The target is a DUF3052 domain-containing protein from Croceimicrobium: MDSALLKKMSYKGESPLLLANVPDTLLDTFKDWIEESVAQDHDSALNFAFIFVQKQEDLNQWIDKLCPLMEGDAPLWFAYPKKSSKRFKSEITRDSGWNHIGQYNMEPVRQIAIDEDWSALRFRKLEYIKKLTRRDSMRLSPKK

The starting design is a 67-residue minibinder: MKIKKVEEGIYELKVTFKNFEEDVVELYEDLDDIPVFTPEDDDKNILYIYFNEKDKDEVKELVKKYQ

The site centers on a target strand running from Pro108 to Ala113. The binder lays its third strand alongside it, with Thr38 and Glu40 making backbone hydrogen bonds and Phe37 resting against the target's Arg94, Pro108, Val109, Arg110 and Leu121. The surroundings are positively charged: the target's Lys8 forms salt bridges with the binder's Glu21 and Glu40, while the binder's Val25 and Tyr28 lean on the target's Lys7 and Arg110, respectively.

All structures and outcomes here are computed predictions, unverified by experiment. Each trial makes replacements in the current lead, the best binder so far.

Trial 1 combines Phe20Tyr and Pro35Lys, and predicted binding goes down. Both original residues are peripheral: Phe20 grazes the target's Lys8, and Pro35, in a loop, brushes the target's Lys130 and Lys131. The variant cannot be placed reliably, so its contacts are unknown. Losing proline's rigidity could matter, but so could the added hydroxyl at position 20.

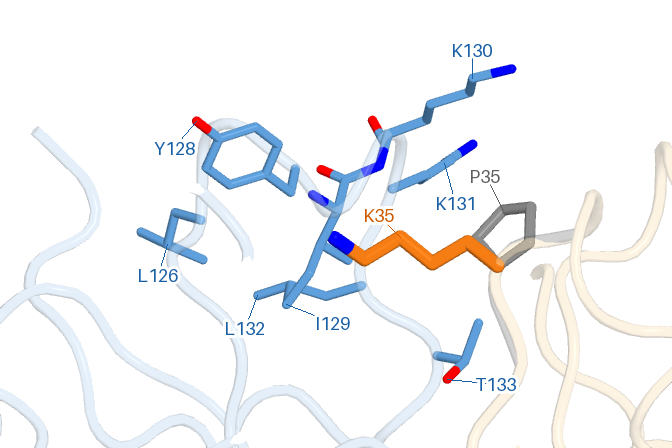
Pro35Lys near the target's Lys130 and Lys131, with the old side chain gray, the new one orange and target residues blue. The close-ups each come from a single predicted structure, whose polar contacts are dashed; only those that persist from model to model count as bonds in the text.

Trial 2 pairs Phe20Tyr with Phe37Leu, and the variant loses to the current lead on predicted affinity. Leucine offers less surface than the ring that lay against the target's Pro108, Val109 and Arg110. However, no dependable pose emerges, and Phe20Tyr appears in both losses so far, so leucine cannot be singled out.

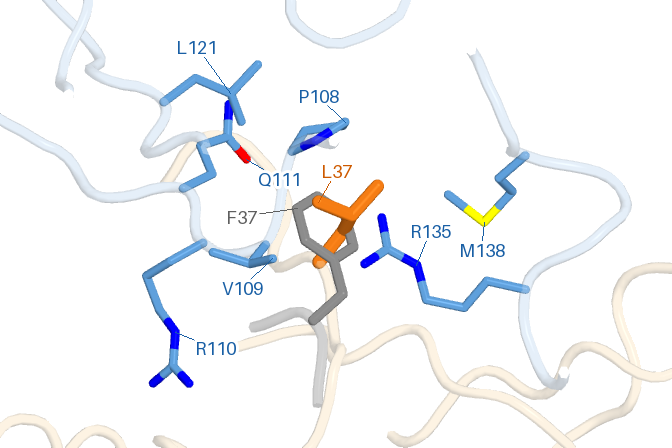
Phe37Leu beside the target's Pro108, Val109, Arg110 and Leu121.

With Glu7Val and Glu40Arg in trial 3, the binder is expected to bind less strongly. Its Glu7 has no lasting target contact, whereas Glu40 pairs with the target's Lys8. Arginine would turn that attraction into repulsion, a plausible cause, although the new arrangement is uncertain.

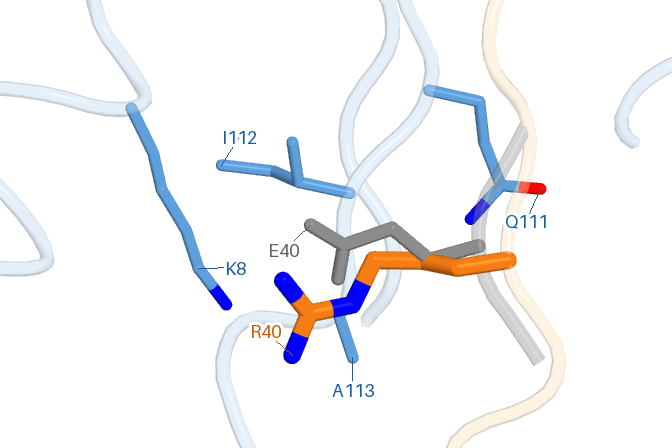
Glu40Arg beside the target's Lys8, Gln111 and Ile112.

Trial 4, Glu29Asp with Asp32Gly, is predicted to be affinity-reducing. Both sit in the binder's first helix, where Glu29 makes no steady contact and Asp32 only skims the target's Arg110. These contacts explain little, and the variant has no trustworthy pose. Aspartate and glycine each favor helices less than the residue they replace, so the helix may suffer.

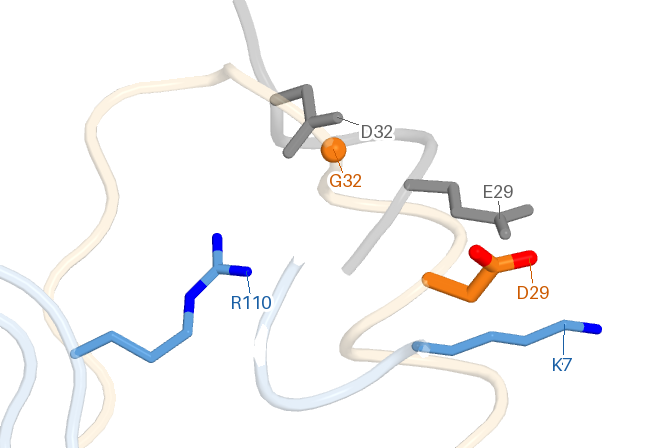
Asp32Gly and Glu29Asp with the target's Lys7 and Arg110.

In trial 5, Pro35Val and Glu40Ser send modelled binding down. Serine is short and neutral, so it cannot reproduce Glu40's salt bridge to the target's Lys8 and would probably cover less of the target's Ile112. Valine may also loosen the binder's loop. With no reliable placement, both ideas remain inferences.

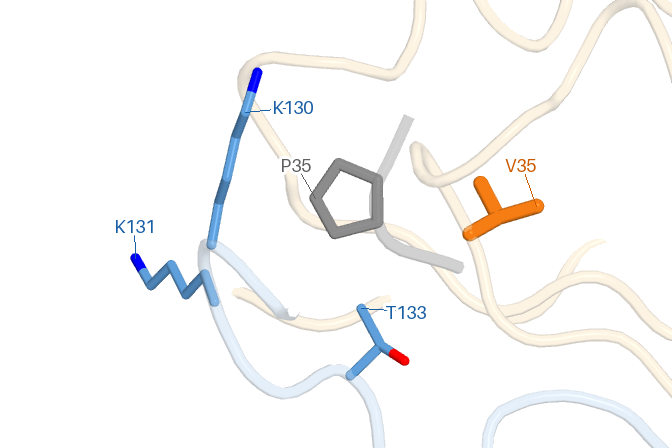
Pro35Val near the target's Lys130, Lys131 and Thr133.

Trial 6 brings Pro39Val and Lys64Glu, and this variant wins on predicted affinity by a wide margin. In the binder's third strand, Pro39 rested on the target's Gln111; valine now meets the target's Arg94, which the binder's Phe37 releases. The binder's Tyr50 also gains a hydrogen bond to the target's Thr133.

Proline fits poorly within strands and valine favors them, so the replacement may steady the segment that pairs with the target. Position 64, in the second helix, makes no steady contact before or after, though extra negative charge could help near a basic site. Both replacements carry forward in the current lead.

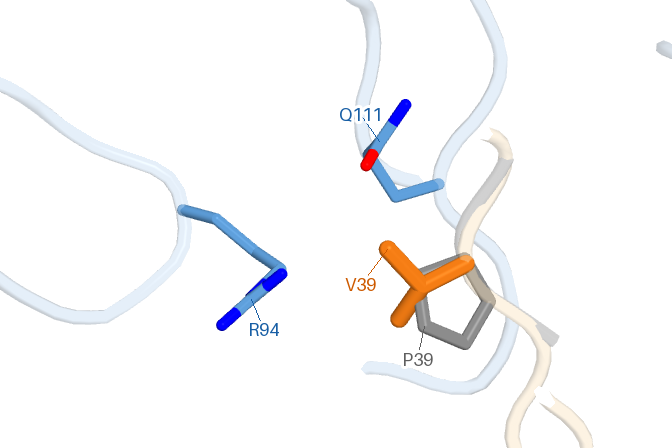
Pro39Val beside the target's Arg94 and Gln111.

Given Glu21Asp and Phe37Leu in trial 7, the binder is predicted to bind more strongly. The shorter Asp21 keeps the salt bridge to the target's Lys8 and now nestles against that lysine and the target's Ala4. Leu37 holds on to the target's Pro108 and Val109, trading the ring's other contacts for Leu140 and Ser141 in the target's tail.

The pose shifts too: the binder's Ile10 reaches the target's Leu140, and its Asp32 forms a salt bridge with the target's Arg124. A snug nonpolar cluster around Leu140 may contribute, though neither replacement is tested alone. Both join the current lead. Phe37Leu was part of a loss in trial 2, a reminder that a losing pair need not condemn both members.

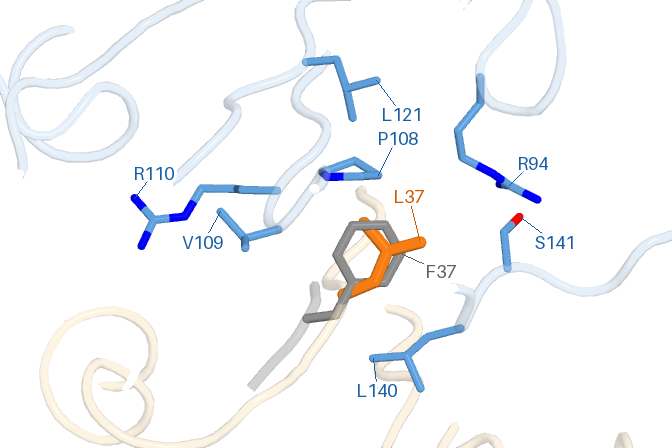
Phe37Leu among the target's Pro108, Val109, Leu140 and Ser141.

Trial 8, Glu40Ala with Asp42Glu, is computed to be strongly affinity-reducing. Ala40 keeps the backbone pairing with the target's Gln111 but loses the salt bridge to its Lys8 and the packing on its Ile112. The binder's residue 42 switches partners, from the target's Lys82 to Lys8. Apparently neither backbone pairing nor a substitute acid nearby makes up for the original arrangement.

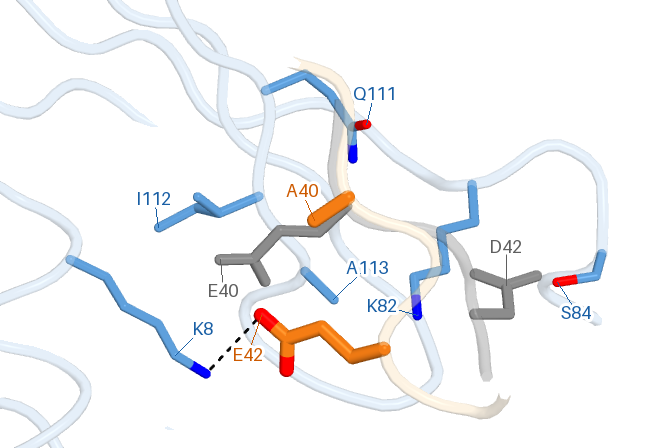
Glu40Ala and Asp42Glu with the target's Lys8, Lys82, Gln111 and Ile112.

With Asp21Gln and Thr38Gln in trial 9, predicted binding falls sharply. Gln21 removes a charge that paired with the target's Lys8. Thr38 bonded to the backbone of the target's Val109 and Gln111, and glutamine lacks its short hydroxyl and strand-favoring branched shape. Either change could hurt, and there is no credible pose to separate them.

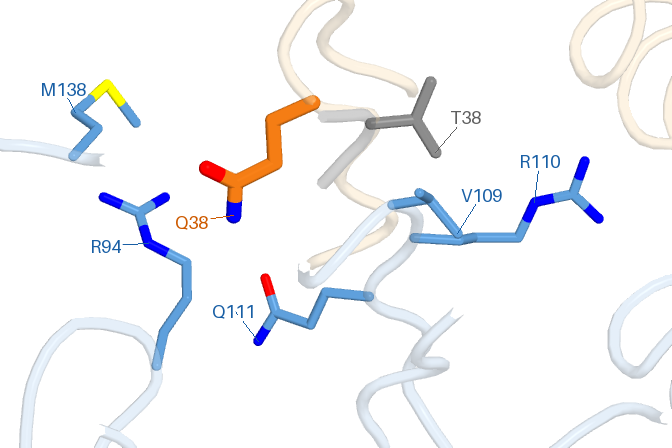
Thr38Gln beside the target's Val109, Arg110 and Gln111.

Trial 10 introduces Pro35Gln and Asp42Tyr, and the variant loses heavily on modelled affinity. In the current lead, Pro35 is tucked among the target's Ile129, Lys131, Leu132 and Met138; glutamine keeps only part of that packing while reaching the target's Leu140. Tyr42 gives up the salt bridge to the target's Lys82 and makes only glancing contact. A new bridge from the binder's Asp32 to the target's Arg110 evidently does not compensate.

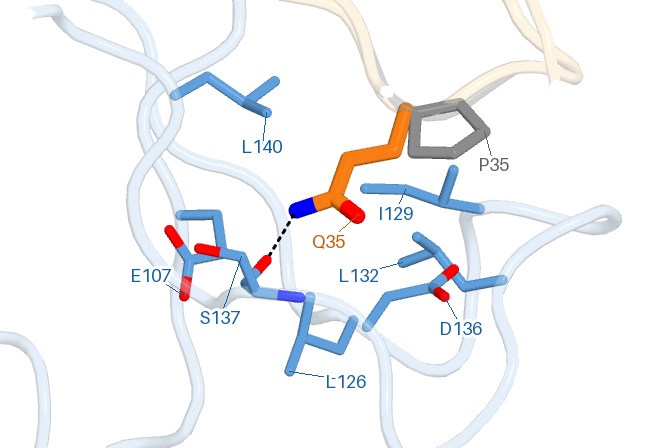
Pro35Gln among the target's Ile129, Leu132 and Leu140.

Carrying Ile10Lys and Leu37Phe in trial 11, the binder is expected to bind about as strongly. The pose shifts, and the restored ring regains the target's Arg110 and Leu121. Lys10 leaves the target's Leu140 and forms a salt bridge with its Asp136, while the binder's Asp32 loses the target's Arg124. This looks like an even trade between two ways of holding the target's tail, and the current lead stays.

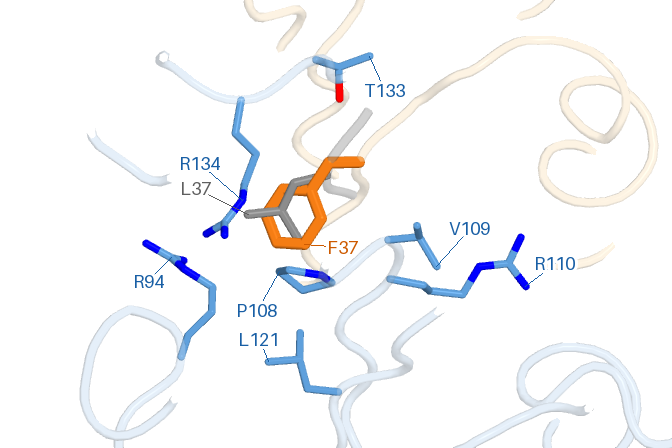
Leu37Phe among the target's Pro108, Val109, Arg110 and Leu121.

Trial 12, Asp33Asn with Glu40Arg, is classed as strongly affinity-reducing in the prediction. The binder's Asp33 lay against the target's Lys130 and Lys131, where neutral asparagine would forfeit any charge attraction. Arg40 again puts a positive charge where the target's Lys8 had an acidic partner. Poorer charge matching is a reasonable guess, though the variant finds no convincing placement.

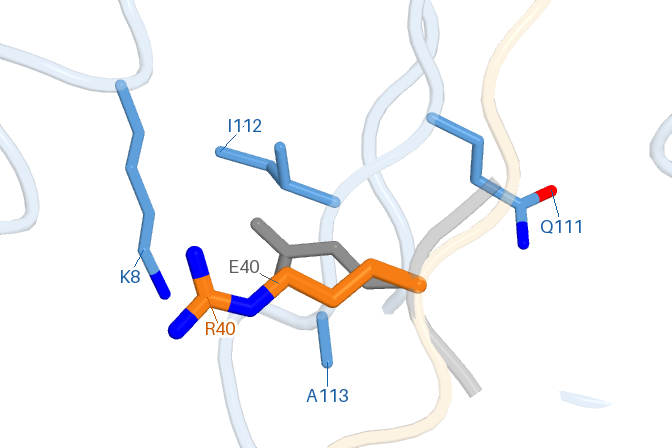
Glu40Arg near the target's Lys8, Ile112 and Ala113.

In trial 13, Val39Arg and Tyr50Lys bring computed binding down steeply. Like valine, Arg39 touches the target's Arg94 and Gln111, but it sets two positive charges side by side. Lys50 loses the tyrosine's packing against the target's Leu140 and Pro142. The pose moves and the binder's Ile10 also leaves Leu140, so both repulsion and lost nonpolar contact may be at work.

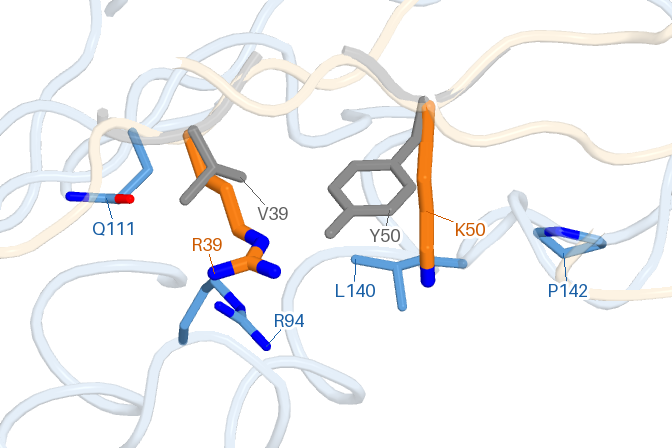
Val39Arg and Tyr50Lys with the target's Arg94, Gln111, Leu140 and Pro142.

Trial 14 tests Leu37Gln and Glu40Lys, which fall far behind the current lead on predicted affinity. The bound arrangement is unresolved, but the old contacts suggest two problems. Glutamine brings a polar amide to the target's nonpolar Pro108, Val109 and Leu140, and lysine would face the like charge of the target's Lys8.

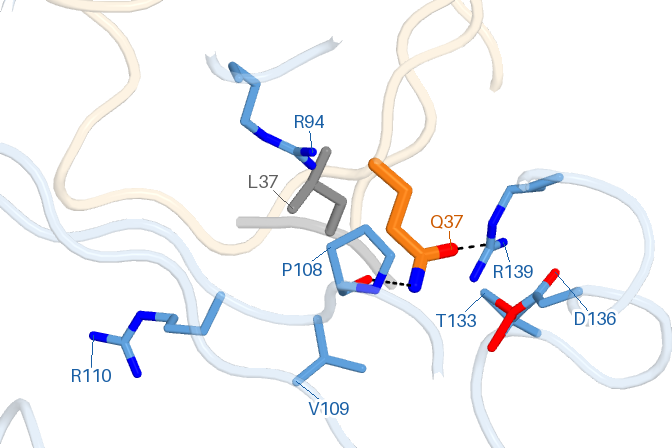
Leu37Gln near the target's Pro108, Val109 and Arg110.

With Asp21Glu and Val36Thr in trial 15, the binder is predicted to bind much less strongly. Glu21 retains the salt bridge to the target's Lys8 but loses aspartate's close packing there and on the target's Ala4. Thr36, like valine, hardly touches the target. Farther away, the binder's Ile10 and Asp33 lose contacts with the target's tail. The longer acid may alter how the binder sits, although the local changes seem small for so large a drop.

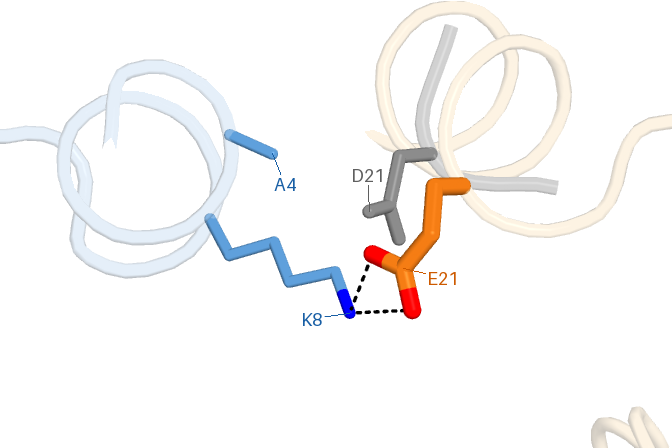
Asp21Glu beside the target's Ala4 and Lys8.

Trial 16, Pro35Arg with Val36Thr, is modelled as roughly affinity-neutral. Arg35 keeps contact with the target's Ile129 and Leu132, adds a salt bridge to its Glu107 and hydrogen-bonds to its backbone at Pro108 and Met138, perhaps offsetting the loss of proline. Thr36 remains peripheral. Its presence in a tie points toward Asp21Glu as the trouble in trial 15, unless arginine masks a cost here. The current lead is unchanged.

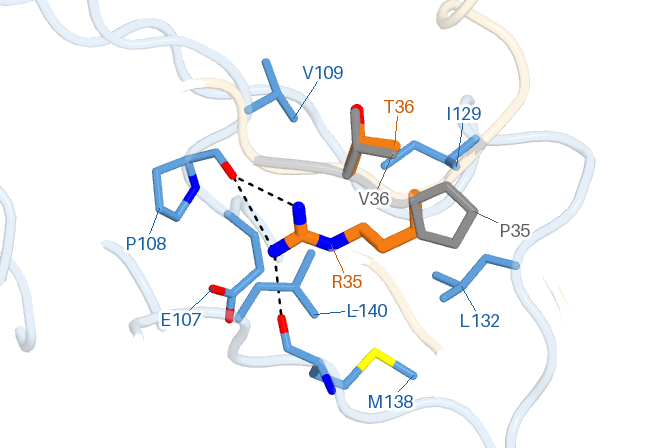
Pro35Arg and Val36Thr with the target's Glu107, Pro108, Ile129 and Leu132.

The best design overall comes from trial 7 and carries Glu21Asp, Phe37Leu, Pro39Val and Lys64Glu. It is predicted to bind far better than the start, with a confidently modelled interface.

Its sequence is: MKIKKVEEGIYELKVTFKNFDEDVVELYEDLDDIPVLTVEDDDKNILYIYFNEKDKDEVKELVEKYQ

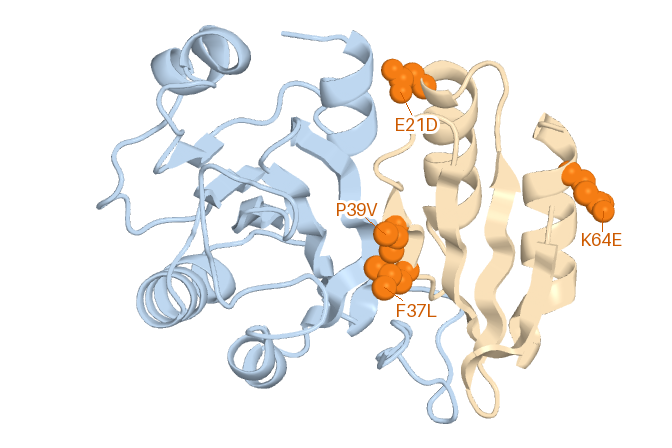
The final complex, with the target pale blue, the binder pale orange and side chains that differ from the start as orange spheres.

What does this target want? The predictions favor a binder strand paired with the target's Val109 and Gln111, carrying threonine at 38, valine at 39 and glutamate at 40. They also favor acids facing the target's basic residues: the binder's Asp21 and Glu40 at Lys8, its Asp42 at Lys82, its Asp32 at Arg124 and its Asp33 beside Lys130 and Lys131. At binder position 21, the shorter acid appears to fit better.

Nonpolar packing completes the interface. Binder position 37 suits leucine or phenylalanine, depending on the accompanying residues, and the binder's Ile10 and Tyr50 cover the target's Leu140. Positive charge appears tolerable at binder positions 10 and 35 when it finds an acidic partner.

Because every replacement was tested in a pair, these preferences remain inferences. The predictions argue against proline or arginine at binder position 39, a polar residue at 37 and loss of the ring at 50. Most consistently, they argue against giving up the binder's Glu40, since every variant lacking it is predicted to bind more weakly.